Substitution by substitution: a nanobody against an archaeal response regulator

The target is a two-component system response regulator, or possibly one domain of it, from unclassified Candidatus Altiarchaeales: MVKILVIDDSLFERKAVLDILQNNGYRDVIEASEGNEGILKCGVENPDIVLLDLRMPGTDGLYVLDRIMEINPETKIIITSIIRDKKTIDDCIKRGACKYISKPISEKKLISAINDLLEGNI

The starting binder is a nanobody (VHH): QVQLVESGGGLVQPGGRLRLSCAASGFIFRVLIDQWYRQSPGTERELVAAILVDDDYRDYGDSVKGRFTISRDNAKTTVYLEMNSLKPEDTATYYCSAPDQYKRYWGRGTQVTVSS

Computed backbone of the complex, before any changes:
Amino acid sequence: MVKILVIDDSLFERKAVLDILQNNGYRDVIEASEGNEGILKCGVENPDIVLLDLRMPGTDGLYVLDRIMEINPETKIIITSIIRDKKTIDDCIKRGACKYISKPISEKKLISAINDLLEGNI
Amino acid sequence: QVQLVESGGGLVQPGGRLRLSCAASGFIFRVLIDQWYRQSPGTERELVAAILVDDDYRDYGDSVKGRFTISRDNAKTTVYLEMNSLKPEDTATYYCSAPDQYKRYWGRGTQVTVSS
């Protein structure tokens, strides 16, 4: 069973993502509403895939990305963000993110990204 | 190379107290999160406590909240578990654990027995 962690401070955004994941058969989904909770859950739950919001109050999303990669470099990280500039996207990929999805998150883009990551890991 | 060694376990009466220590030896570049787990025979390992090293963020299993405290001495790379108001159901082998890149390191465990 694929374990997915969703790190986003917005309850509305998190619930929208959870609905998409559940409707597409992903049932082992855990949540974090801020960066430190997300990092701790990566160390405790060892998720296969992390959806990480870059813009969370009080926490630099790039800091969180770096910490998750230090815990387990095999973690597949999909960045979600309203930020669209190429420099930020390239920086996330350089730091170890696998995919970058601009908000608003569409079901097709999210599920396609997850499927690509799962197929590439077999 | 990397070893985590627990100490401080033993036999204690209900309501008693113990302090577990976990010392790291060998090479650990970055320890971002330290964890205590416990396991009784015939059960799965369960999380007892976790601490983020850099942010001093802590979380506990529901059955131990308010009774146990995790802490860390960063200068000595030692993590502690202070156990108060111990109950018979706390009887278990206690393990410290830390992820480091591609590996998760485990200690050998220390037995805690709470019995009259």

The site is mostly helical. One stretch of the target presents N36, E37 and a nonpolar patch of I39, L40, G43 and V44. Another presents Y63, R67, E70 and I71, then runs into a loop at N72 and P73. The nanobody's CDR2 sits around target N36 and L40, CDR1 spans both stretches, and CDR3 reaches from G43 to the loop. Numbering is sequential along each chain, with no antibody scheme.

All structures and binding outcomes here come from computer prediction rather than laboratory measurement. Each variant is built on and compared with the best design so far, called the reference.

1. I33N, in CDR1, underperforms the starting design in silico. The isoleucine rests against target L40 and G43, and with asparagine the nanobody has no reliable placement. A short polar side chain probably covers this patch poorly.

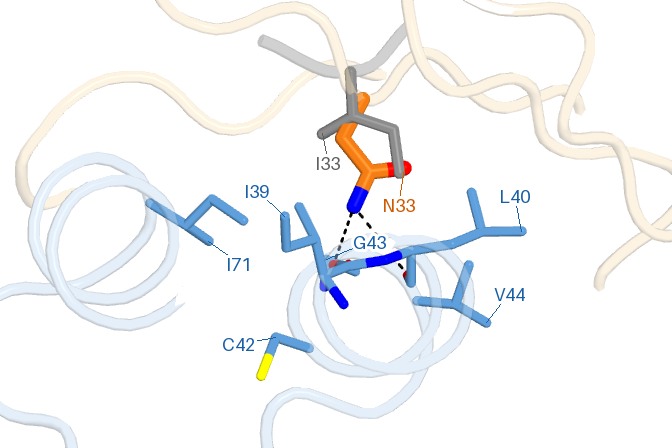
I33N near target L40 and G43, with the old side chain in gray, the new one in orange and target residues in blue. Here and below, any dashes link polar atoms that lie close in one sampled model; the description keeps to bonds found in a majority of the models.

2. R30Q+Q35Y, both in CDR1, is predicted to weaken binding. In the reference, R30 forms a salt bridge with target E70, despite the like-charged R67 nearby, and Q35 hydrogen-bonds to the target backbone at G43. The variant's pose is uncertain, and either substitution could be responsible.

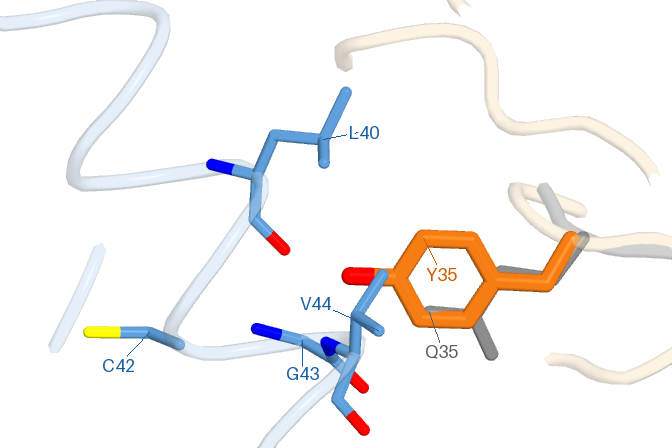
Q35Y beside target G43 and V44, with the variant laid onto the reference pose.

3. I33Q+D55T comes out far ahead in the prediction and becomes the reference. Q33 keeps the contacts with target L40 and G43. In CDR2, T55 still touches target N36 but lacks the aspartate's hydrogen bond to Y63, and binder L32 leaves target R67. Glutamine's extra length may suit the patch better than asparagine, but the contacts do not explain the gain or assign it to either substitution.

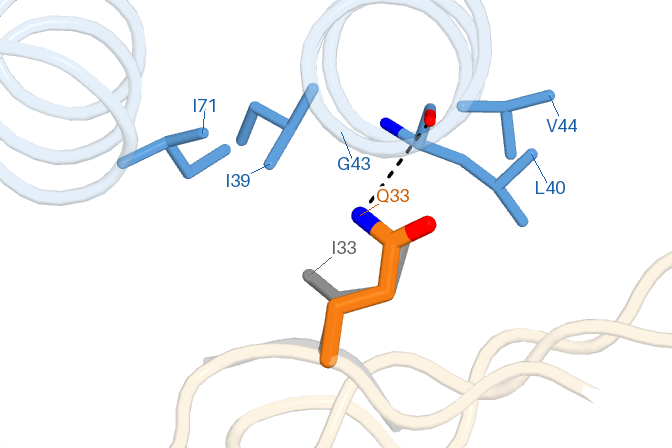
I33Q among target I39, L40 and G43.

4. Y102G, in CDR3, is predicted to strengthen binding and is carried forward. The tyrosine lies against target P73 and E74, whereas glycine makes a backbone-to-backbone hydrogen bond with I71. Next door, binder Q101 gains hydrogen bonds to the backbone of target E70. A small, flexible residue likely lets the two main chains draw together.

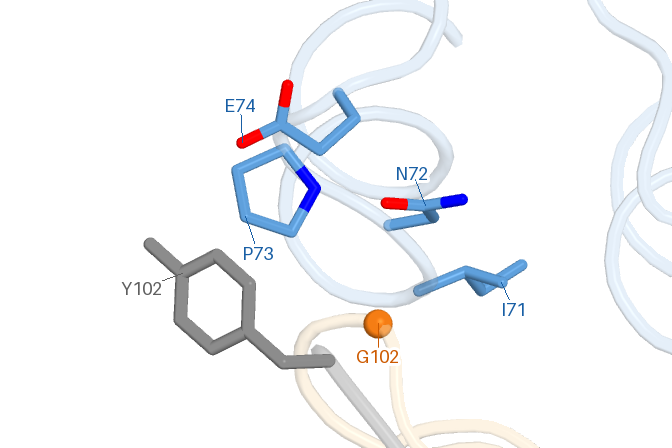
Y102G beside target I71, P73 and E74.

5. Q33R+G102D underperforms by a wide margin in silico. In the current reference, Q33 touches target L40 and hydrogen-bonds to the I39 backbone, while G102 pairs with target I71. The variant yields no dependable pose. Both positions may be too confined for a larger, charged residue, though their effects cannot be separated.

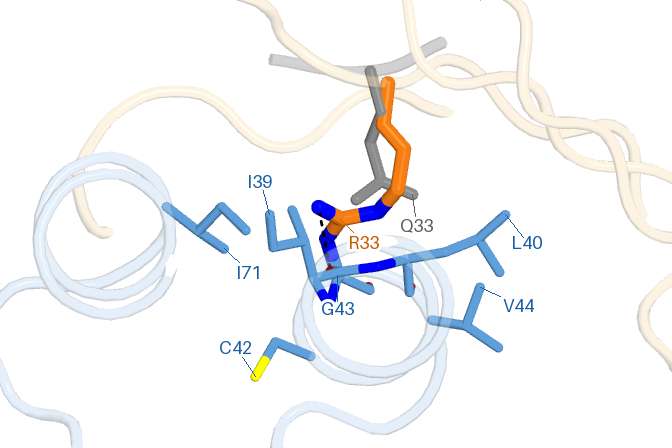
Q33R near target I39, L40 and G43.

6. L52M+R104Y comes out behind in the prediction. In CDR2, methionine keeps leucine's contacts with target N36, I39 and L40. In CDR3, tyrosine keeps arginine's hydrogen bond to the target's G43 backbone and adds packing against G43 and N46. However, binder T55 loses a hydrogen bond to N36 and binder P99 leaves G43, suggesting that the surrounding fit is disturbed.

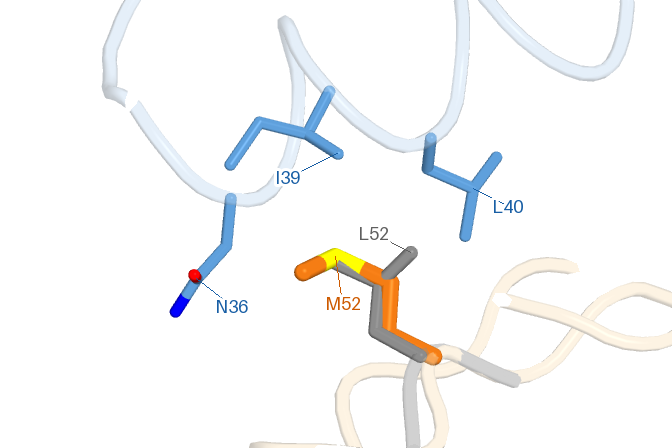
L52M against target N36, I39 and L40.

7. L32Y, in CDR1, leaves predicted binding about the same, so the reference stands. Leucine touches target E70 and I71, while tyrosine touches R67 and E70. This looks like an even trade.

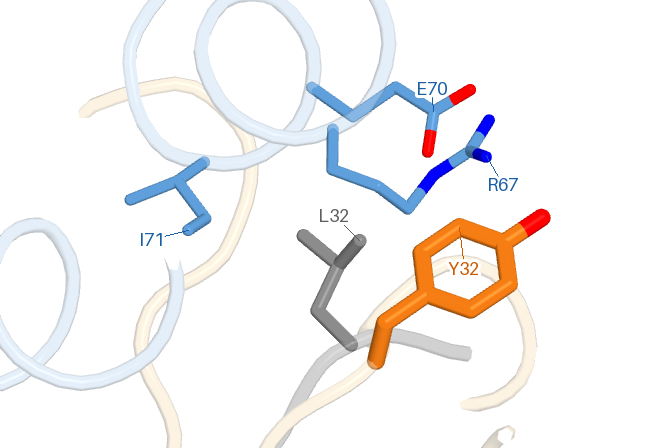
L32Y near target R67, E70 and I71.

8. D54T+Y57G, both in CDR2, is predicted to weaken binding sharply. T54 preserves the hydrogen bond to target Y63. The Y57 ring, though, covers target N36, E37 and L40, and glycine only grazes L40. Binder A50 and D59 also lose L40, although L32 gains target R67. Removing the ring is the likelier cause.

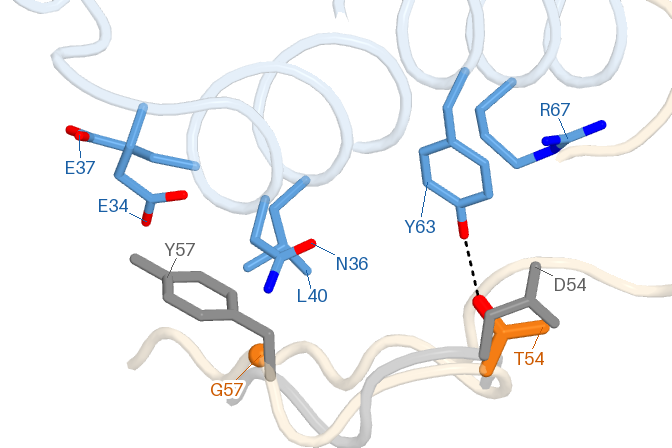
Y57G and D54T with target N36, E37, L40 and Y63.

9. Q33A+D100F+Q101R falls behind the reference in the prediction. A33 makes no consistent contact, giving up target I39 and L40. In CDR3, F100 only brushes target E70 and I71, as aspartate does. R101 keeps the main-chain pairing with those residues but loses glutamine's additional bond to the E70 backbone. Binder L32 also loses its E70 contact, and T55 its bond to target N36, so the cost may be spread around.

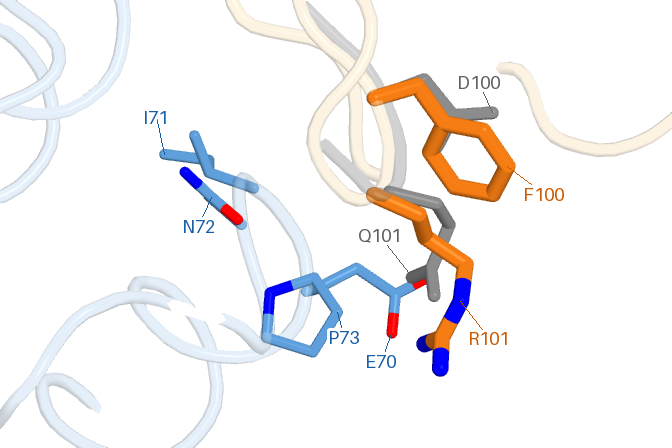
Q101R and D100F beside target E70, I71 and P73.

10. F29L+L32Y+A50Y underperforms badly in silico. In the reference, F29 skims target E70, L32 touches E70 and I71, and A50 sits against target L40. The variant cannot be placed reliably. Since L32Y alone is neutral, suspicion falls on a bulky tyrosine crowding L40, or on F29L altering the shape of CDR1.

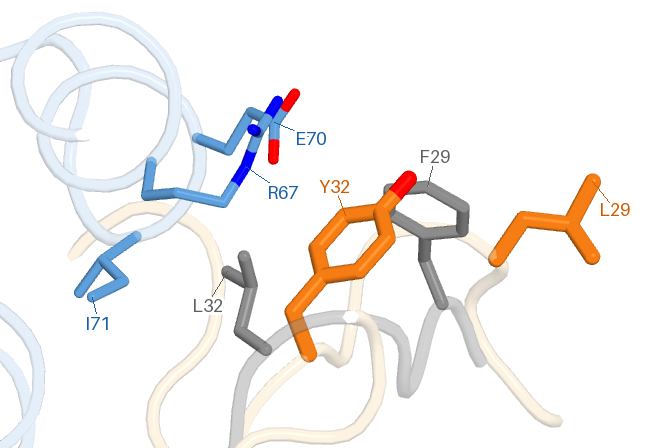
L32Y and F29L near target R67, E70 and I71.

11. With Q35R+L52I, predicted binding is much weaker. Q35 bonds to the target's G43 backbone and L52 touches target N36, I39 and L40, but no trustworthy pose shows what their replacements do. Arginine may be too long, or isoleucine's branching may fit poorly.

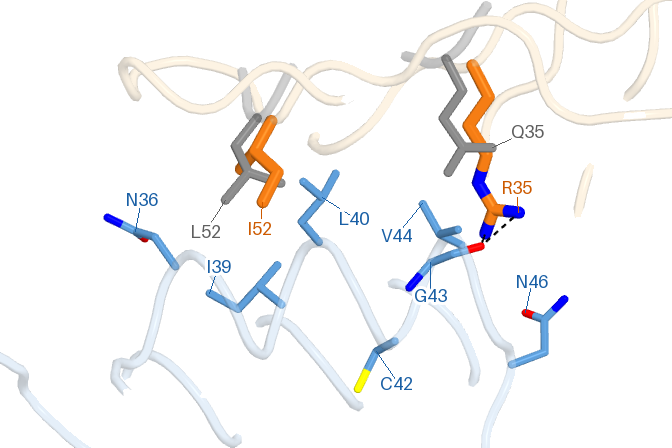
L52I and Q35R with target N36, I39, L40 and G43.

12. L32M+L52D+D100V outperforms the reference in silico and replaces it. M32 lies along target R67 and E70 instead of E70 and I71, and V100 only grazes I71. D52 trades leucine's packing for a salt bridge with target R67. Binder D54 now bridges to R67 as well, losing its bond to target Y63 and approaching the like-charged E70. Binder T55 loses its bond to target N36, and D59 its contact with L40. Charge pairing around R67 plausibly outweighs these losses, though none of the three substitutions is tested alone.

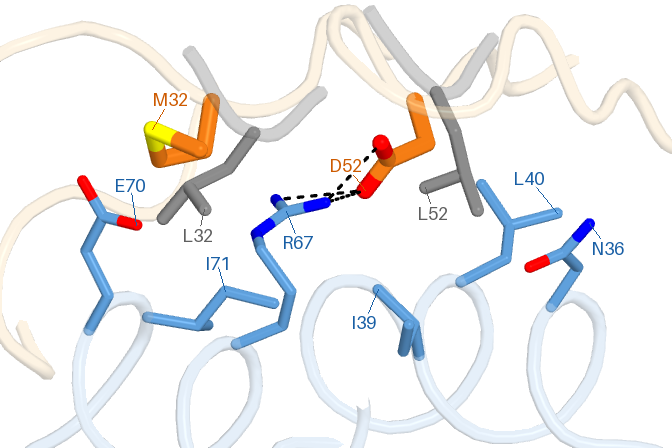
L52D and L32M with target N36, L40, R67 and E70.

13. Q35E+T55N+Y57M comes out far behind in the prediction, with no settled pose. In the reference, Q35 bonds to the target's G43 backbone and touches V44, T55 meets target N36 and Y63, and Y57 covers N36, E37 and L40. Glutamate lacks glutamine's hydrogen-bond donor and methionine lacks tyrosine's broad face, but any of the three changes could contribute.

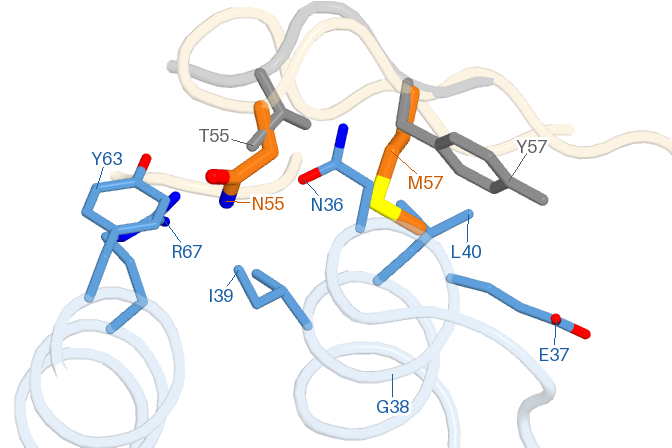
Y57M and T55N near target N36, E37, L40 and Y63, with the variant laid onto the reference pose.

14. R30P+R104D is predicted to weaken binding greatly. By now R30 merely sits near the like-charged target R67, while R104 hydrogen-bonds to the target backbone at G43 and V44. The variant's placement is uncertain. Aspartate is short and cannot donate such bonds, and proline may also distort CDR1.

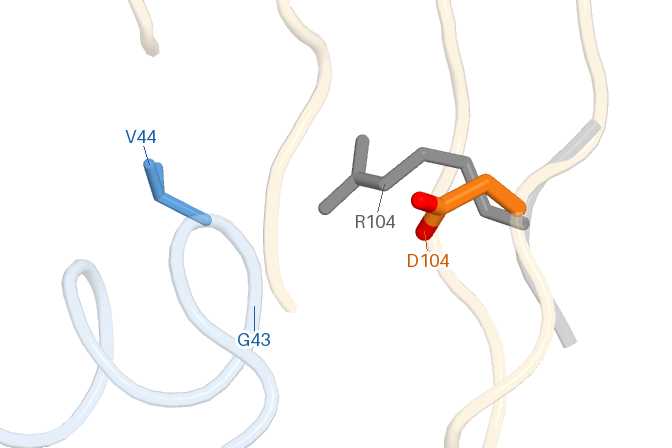
R104D beside target G43 and V44, with the variant laid onto the reference pose.

15. R104Y alone comes out about level in the prediction and is not kept. Tyrosine retains the bond to target G43, drops the one to V44, and leans against G43 and N46. Binder P99 gains target I71 while Q101 loses P73. This points toward L52M as the problem in variant 6, although the reference has since changed.

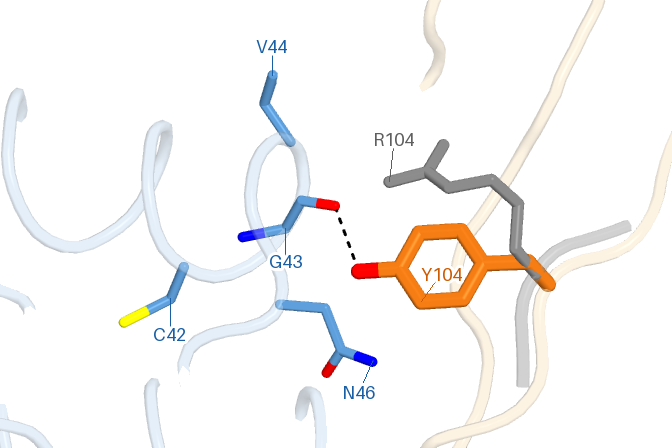
R104Y near target G43, V44 and N46.

16. T55S+G102P underperforms heavily in silico. Serine hardly reaches target N36, where threonine touches both N36 and Y63. P102 has no stable contact, and both it and Q101 lose their main-chain bonds to target I71. Proline is rigid and has no backbone NH, making it the likelier cause, though serine may contribute.

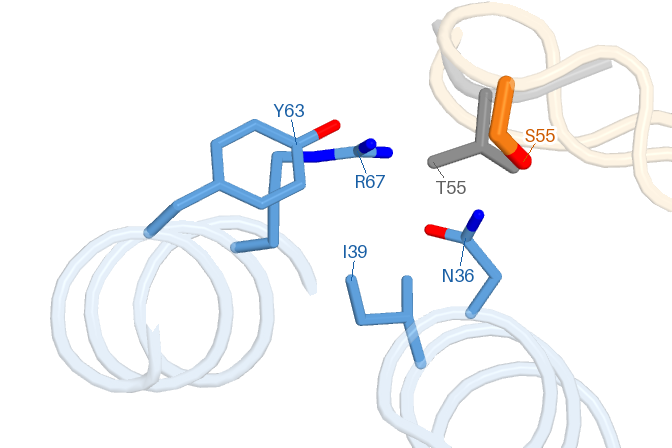
T55S near target N36 and Y63.

The best design overall is variant 12, which carries L32M+I33Q+L52D+D55T+D100V+Y102G and comes out far ahead of the start, with a confidently predicted interface: QVQLVESGGGLVQPGGRLRLSCAASGFIFRVMQDQWYRQSPGTERELVAAIDVDTDYRDYGDSVKGRFTISRDNAKTTVYLEMNSLKPEDTATYYCSAPVQGKRYWGRGTQVTVSS

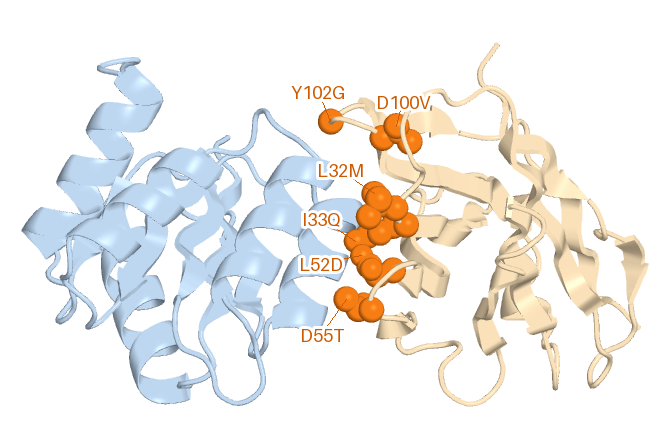
The final complex, with the target in pale blue, the binder in pale orange and side chains that differ from the start as orange spheres.

Across these variants, the predictions favor a binder that covers the target's L40 patch and hydrogen-bonds to the backbone beside it. Glutamines at binder positions 33 and 35 reach the backbone of target I39 and G43. A small A50 and an aromatic Y57 cover L40, and framework L47 meets target V44. Binder position 104 appears to need a long hydrogen-bond donor, with arginine and tyrosine about equal.

On the other side of the site, the predictions favor acidic residues at binder positions 52 and 54 facing target R67, threonine at 55, and a sizeable uncharged side chain at 32. In CDR3, Q101 and a flexible G102 pair with the target backbone at E70 and I71.

The predictions disfavor asparagine at binder position 33. With less certainty, because these substitutions come in combinations, they also disfavor arginine or alanine at 33, replacing Q35, bulk at 50, losing the ring at 57, aspartate or proline at 102, and aspartate at 104.